Mutations in a nanobody directed at a NIPSNAP domain

A glutamine on an exposed strand marked the site studied here, on a NIPSNAP domain-containing protein from Pseudomonadota. The starting nanobody reached it from both CDR1 and CDR3, while CDR2 lay against neighbouring helices. All structures and binding effects described here were model predictions, not experimental findings.

Target sequence: MIVEMRTYSLTPGSVSKWLRLYEEKGFPVHKEILGNLIGYFHTEIGDVNEVIHMWGYESFEDRQQRRAQLAKHADWQAFLADALPILQTQQIKILSCATFSPIR

Starting nanobody: QVQLVESGGGSVQAGGSLRLSCAASGQLIDSLNLGWFRQAPGKEREGVAALITLGLITYYADSVKGRFTVSLDNAKNTVYLQMNSLKPEDTALYYCAATLRRVPEPLRPSEYDYWGQGTQVTVSA

The predicted pose of the binder on its target:
């Protein structure tokens, strides 16, 4: 399993708005198509205008296929139309699991 | 610390086709917001095409709509610009550009942080 960690910096003060919008319009289709949500977080101490979320995939090819399917979905496109104006930056890391990780 | 290397430029007669490639390193290509730009002699750099990868949303300058297509190859960490029905006015140095930031104006050069050195496209009448 590979893990994608996505870190979004949001417009200041927008974390609650982002989380509400995502839960209502984005999460159902996002989870249906990607399938393996590891965790979805927001920063409590530090850079407080961030969300961090992690998704598991079987392979890089699996990730590409699922993300291509997601991009075509009308509900996802509708979510992004509302969400992209709030997004300031994105940073993405693809992680390999350590052998001792409880998630691997 | 994204590096971009363009290739695929060359000379072609009007009506011909070329495919430009931009290989990225330091980041996954589909984690970047990407743009293709061009600069003809004596002209300012102008936006040609862009790709917002979170939603695979594409943008094209009016002068190239229907003729140019942007696409990704994740296995090669590369973005392409397929250029069909080329015209003499498409002659320019073509640049690939990238950023991790939001891109409210995808065809504006100031939106992008990382740039390739460019590849020349020359279209003969």
């Amino acid at each position: 399993m590979i893990v994608e960690m996505r870190t979004y910096s949001l417009t200041p003060g927008s974390v609650s708005k982002w989380l509400r919008l995502y839960e209502e319009k984005g999460f159902p289709v996002h989870k249906e198509i990607l399938g393996n949500l590891i965790g979805y977080f927001h920063t409590e101490i530090g850079d407080v205008n961030e969300v961090i979320h992690m998704w598991g995939y079987e392979s890089f090819e699996d990730r590409q296929q699922r993300r291509a399917q997601l991009a075509k979905h009308a509900d996802w496109q509708a979510f992004l139309a509302d969400a992209l104006p709030i997004l300031q930056t994105q940073q993405i890391k693809i992680l390999s699991c350590a052998t001792f990780s409880p998630i691997r | 610390q994204v590096q971009l290397v363009e290739s695929g430029g060359g000379s072609v007669q009007a009506g011909g086709s070329l495919r430009l490639s931009c290989a990225a390193s330091g980041q996954l290509i589909d984690s970047l917001n990407l743009g293709w730009f061009r600069q003809a002699p004596g002209k300012e750099r102008e936006g040609v095409a862009a790709l917002i990868t979170l939603g695979l949303i594409t943008y094209y300058a009016d002068s190239v709509k229907g003729r140019f297509t942007v696409s990704l190859d994740n296995a090669k960490n590369t973005v392409y610009l397929q250029m069909n029905s080329l015209k003499p006015e498409d002659t320019a140095l073509y640049y690939c550009a990238a950023t991790l930031r939001r891109v409210p104006e995808p065809l504006r050069p100031s939106e992008y942080d990382y740039w390739g050195q460019g590849t020349q496209v020359t279209v003969s009448a």

Numbering was sequential along each chain, not by an antibody scheme. Each candidate was made from, and compared with, the best design so far, called the reference. Residues belong to the binder unless identified as the target's.

The first candidate carried L54N+R102L. L54 in CDR2 had rested on target L80 and L84, while R102 in CDR3 had touched target P85, L87 and Q88, pairing backbones with Q88. With both mutations in place, the binder appeared in the model to fall far below the reference. No reliable complex emerged. An amide among leucines and the removal of arginine were both plausible causes.

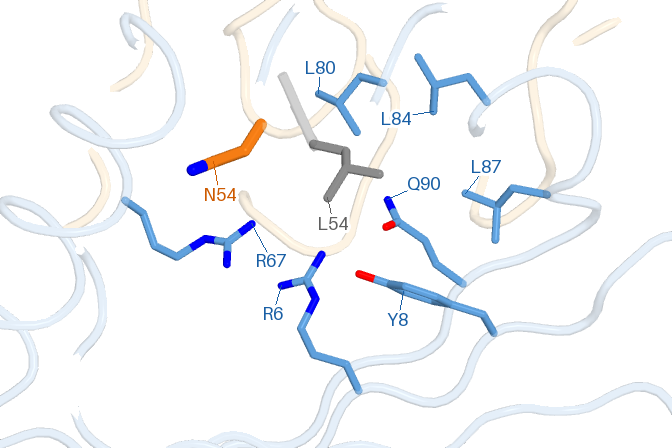
L54N on the earlier pose near target L80 and L84, with the old side chain gray, the new one orange and target residues blue. Here and below, any dashes link polar atoms that lie close in one sampled model; the discussion ignores those that don't recur across predictions.

S31I+L54I changed the same leucine and a CDR1 serine that had touched target I92 and hydrogen-bonded through its backbone to Q90. This binder was predicted to bind more strongly and became the reference. I31 kept the backbone bond, and I54 met target Y8, L80 and L87. I29 replaced L28 against target I94 and also reached I92, while D30 gained target Q91. The salt bridge from D30 to target R63 disappeared, as did L100's backbone bond to target Q90. Better nonpolar packing may have outweighed these losses, though neither mutation was isolated.

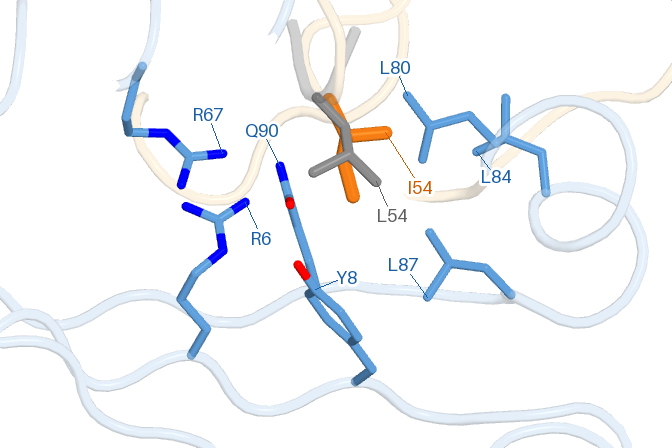
L54I beside target Y8, L80 and L87.

D30S+L32I altered CDR1, where D30 had touched target Q91 and bonded to the I92 backbone, and L32 had lain against target L87, T89 and Q90. Once these were introduced, the nanobody became a weaker predicted binder. S30 kept the hydrogen bond but left target Q91, and both I32 and I54 lost target L87, suggesting a looser fit along the strand.

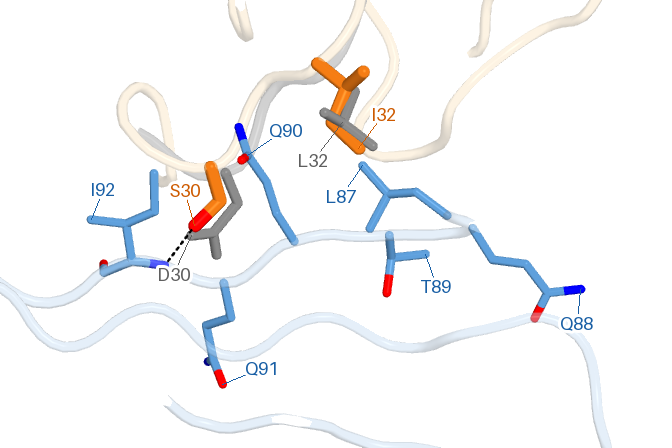
L32I and D30S along target L87 to I92.

L28A+D30N changed that aspartate again, along with a CDR1 leucine that no longer touched the target steadily. Predicted binding after these mutations was stronger, and both were carried forward. A28 made no steady contact and N30 reproduced the aspartate's interactions, so contacts did not explain the gain. A neutral amide may have been cheaper to desolvate beside the target backbone.

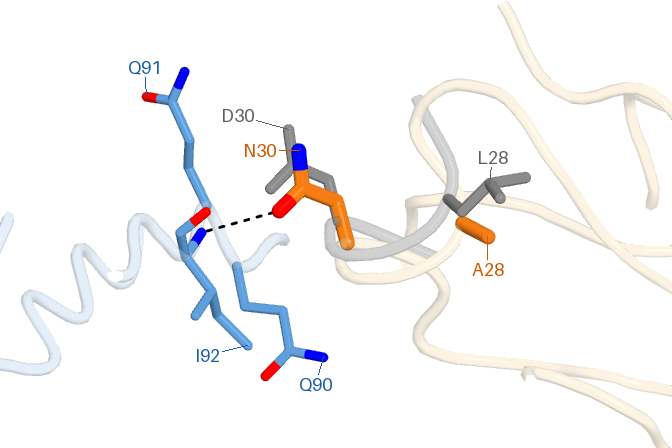
D30N and L28A with target Q90, Q91 and I92.

In I29T+N30Y+L32I, the replaced CDR1 residues had contacted target I92 and I94, Q91 and the I92 backbone, and L87, T89 and Q90, respectively. These mutations brought computed binding down relative to the reference. T29 took over the bond to the target I92 backbone but gave up the nonpolar packing, Y30 retained only target Q91, and I32 missed target L87. The relocated bond apparently did not compensate.

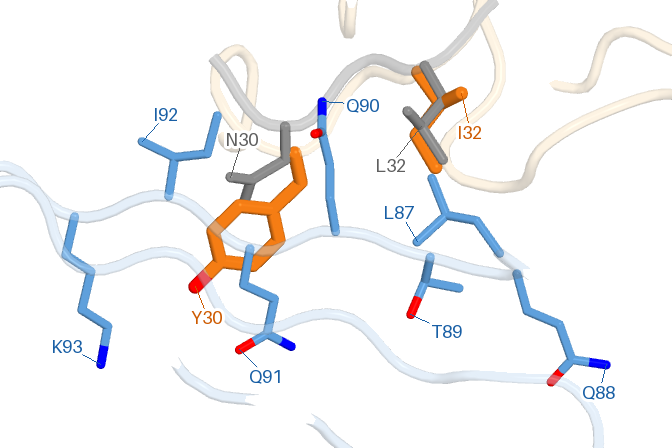
L32I and N30Y near target L87, Q90, Q91 and I92.

N30D+I54L+L56G restored two starting residues and removed a CDR2 side chain. N30 had bonded to the target strand, I54 had met target Y8 and L80, and L56 had covered target A71. With these in place, the binder was predicted to underperform the reference by far, and its position became uncertain. Reversing parts of both earlier gains while adding a flexible glycine may have been cumulative.

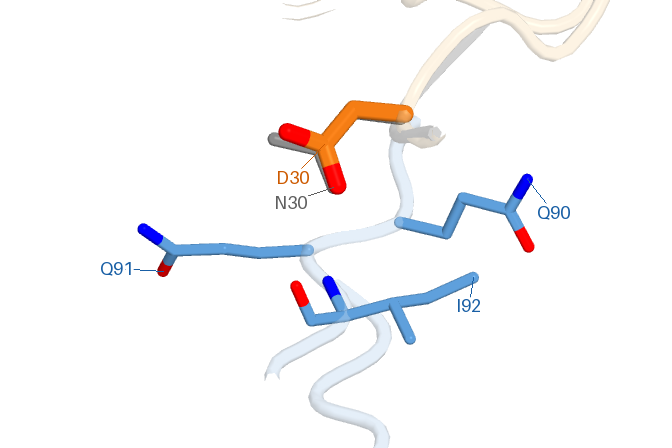
N30D on the earlier pose beside target Q90, Q91 and I92.

I29F+L56D replaced the side chains lying on target I92 and I94 and on target A71. This binder bound more weakly than the reference in the model. F29 only grazed target Q90, I92 and I94, and D56 scarcely reached A71. A rigid ring and a carboxylate probably fitted these nonpolar spots less well than the aliphatic originals.

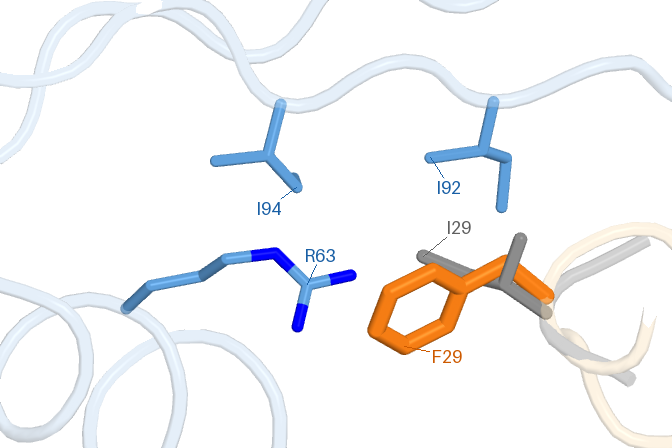
I29F near target R63, I92 and I94.

N30G+L32I+R101K changed the two CDR1 residues spanning target L87 to I92, and a CDR3 arginine that had brushed target Q88 and T89. Once these were introduced, the nanobody became a much weaker predicted binder. G30 bonded through its backbone to target Q90 instead, I32 lost target L87, and I54 left target Y8. K101 stayed marginal, which pointed tentatively to CDR1.

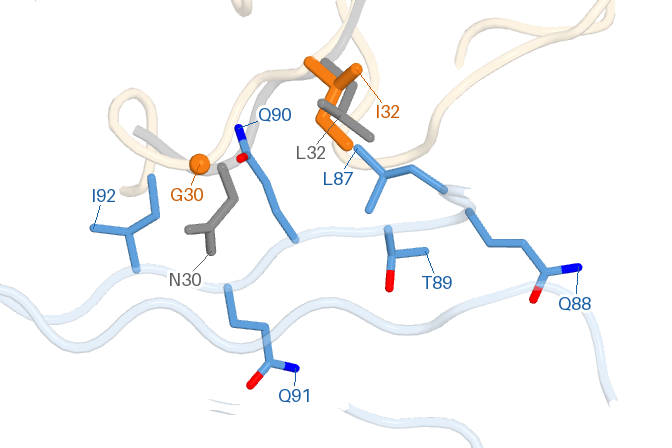
L32I and N30G along target L87 to I92.

L32A+I54T shrank the side chains that had met target L87, T89 and Q90 and target Y8 and L80. Expected binding afterwards was far weaker, with no dependable placement of the binder. Removing hydrophobic surface from two loops together probably left the site underfilled.

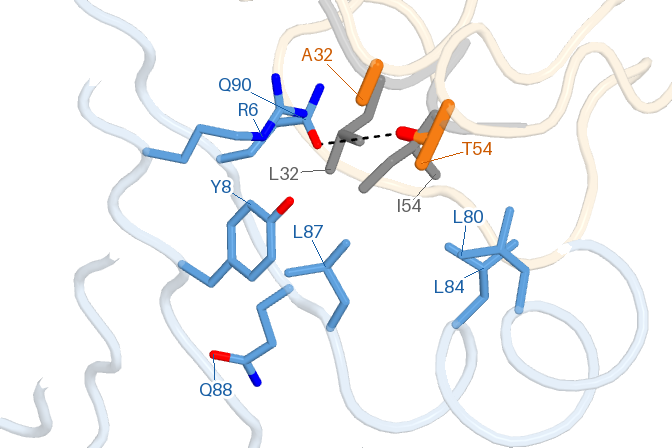
I54T and L32A near target Y8, L80, L87 and Q90.

I31D+I54L replaced the residue whose backbone had bonded to target Q90 and the isoleucine on target Y8 and L80. The pair sent predicted binding far below the reference, and the model could not settle on a complex. Leucine at 54 had allowed docking at the start, so a charge near the target strand may have contributed.

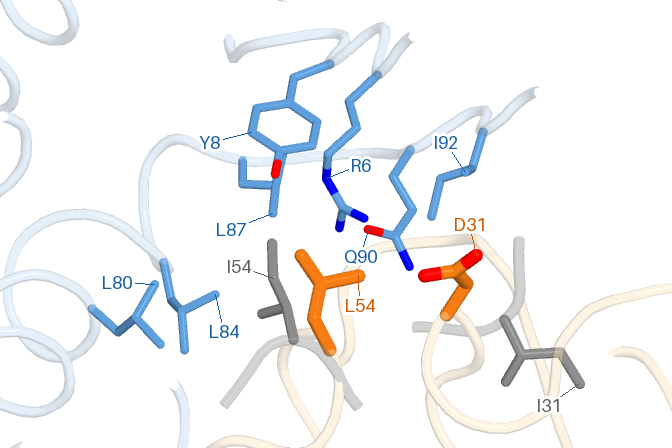
I31D and I54L on the earlier pose near target Y8, L80, Q90 and I92.

N30H+I54Y+R102P involved all three loops. N30 had bonded to target I92, I54 had met target Y8 and L80, and R102 had bonded to the backbone of target L84, L87 and Q88. With these mutations, the binder was predicted to trail the reference badly, without a credible binding mode. Proline cannot donate a backbone hydrogen bond, and the two aromatic rings may have crowded the interface.

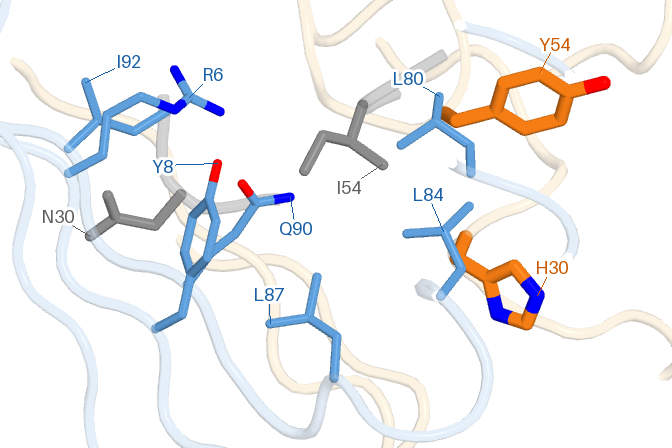
I54Y and N30H near target Y8, L80, Q90 and I92.

L32V+R102K replaced that arginine and the leucine on target L87, T89 and Q90. This binder was computed to bind about as strongly as the reference, which was retained. V32 lost target L87. K102 gave up the side-chain hydrogen bonds but touched target L84 and L87 and kept the backbone pairing with Q88. That pairing may have mattered more than the guanidinium group, and losing contact between position 32 and target L87 was not necessarily costly.

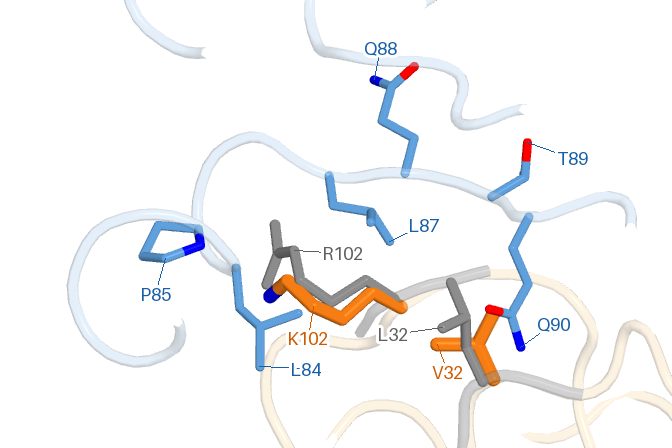
R102K and L32V along target L84 to Q90.

G55A+I57L+V103A changed two CDR2 residues that had only skimmed the target, G55 at A71 and L80 and I57 at L80 and L84, plus a CDR3 valine without steady contact. Once these were introduced, the nanobody became a tighter predicted binder and the new reference. A55 and L57 both settled on target Q77 and L80, with L57 also reaching A81. I54 gained packing and a backbone bond with target W76, and framework A75 met target Q64. Since A103 stayed clear, closer seating of CDR2 on the helix was the likeliest explanation.

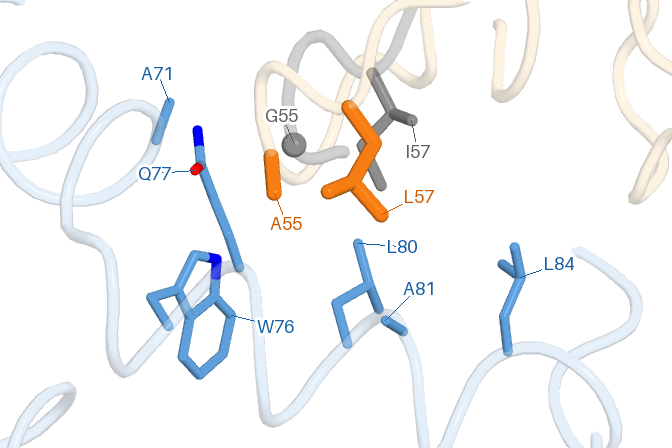
G55A and I57L beside target W76, Q77, L80 and A81.

N30T+L32N replaced the asparagine at target Q91 and I92 and the leucine on target L87 and Q90. Modelled binding after this pair was far weaker, and no trustworthy arrangement was found. Threonine may have lacked the amide's bonding geometry, while N32 put a polar group where a hydrophobic one had sat.

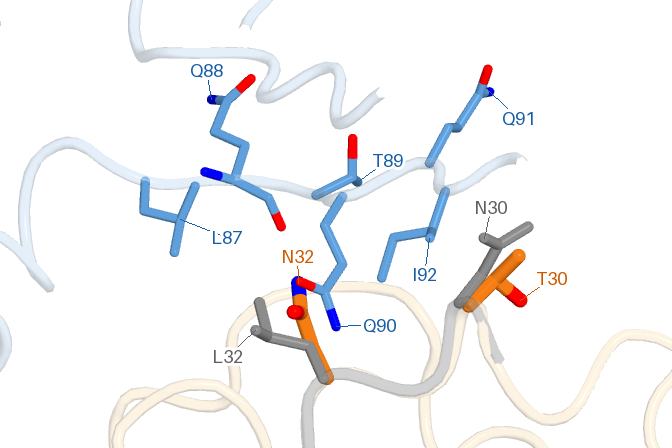
N30T and L32N on the earlier pose along target L87 to I92.

I29F+L32F+L34M changed CDR1, where I29 had covered target I92 and I94, L32 had met target L87 and Q90, and L34 had made no steady contact. These mutations lowered predicted binding relative to the reference. F29 kept its partners, M34 stayed clear, and F32 spread across target L84, L87, Q88 and T89. However, I54 lost target W76 and L80, suggesting that added bulk had pushed CDR2 off the helix.

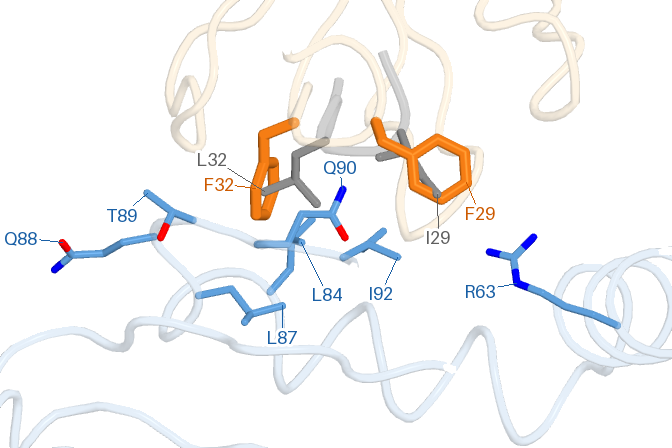
L32F and I29F near target L84, L87, I92 and I94.

I29F+T53P+A103P replaced the isoleucine on target I92 and I94, a CDR2 threonine hydrogen-bonded to target Q90, and a CDR3 alanine off the interface. With these in place, the binder was predicted to fall far short of the reference and could not be placed reliably. F29 had allowed docking before, so the lost hydroxyl or proline-induced loop distortion seemed more likely responsible.

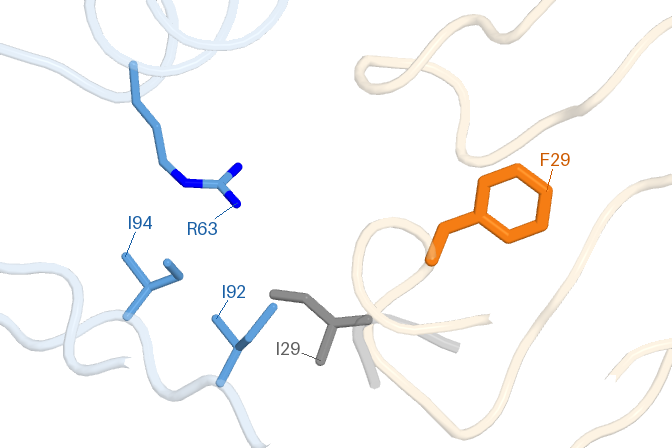
I29F on the earlier pose near target R63, I92 and I94.

The best design overall carried L28A+D30N+S31I+L54I+G55A+I57L+V103A. It had a confidently modelled interface and was predicted to bind far better than the starting nanobody.

Final sequence: QVQLVESGGGSVQAGGSLRLSCAASGQAINILNLGWFRQAPGKEREGVAALITIALLTYYADSVKGRFTVSLDNAKNTVYLQMNSLKPEDTALYYCAATLRRAPEPLRPSEYDYWGQGTQVTVSA

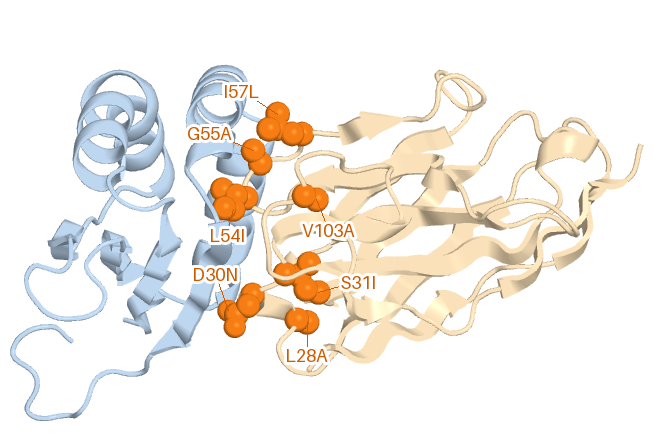
The final complex, with the target pale blue, the binder pale orange and side chains differing from the start as orange spheres.

The predictions favored a binder that combined hydrogen bonds along the target strand with compact aliphatic packing. In CDR1, this meant isoleucine at 29 over target I92 and I94, asparagine at 30 against the I92 backbone, isoleucine at 31 with its backbone bonded to Q90, and leucine, or possibly valine, at 32. In CDR2, it meant threonine at 53 for target Q90, isoleucine at 54 among target Y8, W76 and L80, and alanine, leucine and leucine at 55 to 57 along target A71 to A81. In CDR3, arginine or lysine at 102 preserved backbone pairing with target Q88. The predictions disfavored combinations bringing aromatics to 29, 30, 32 or 54, polar or charged groups to the nonpolar contacts, glycine to 30 or 56, or proline to 53 or 102. Because mutations always came in groups, each single-position preference remained an inference.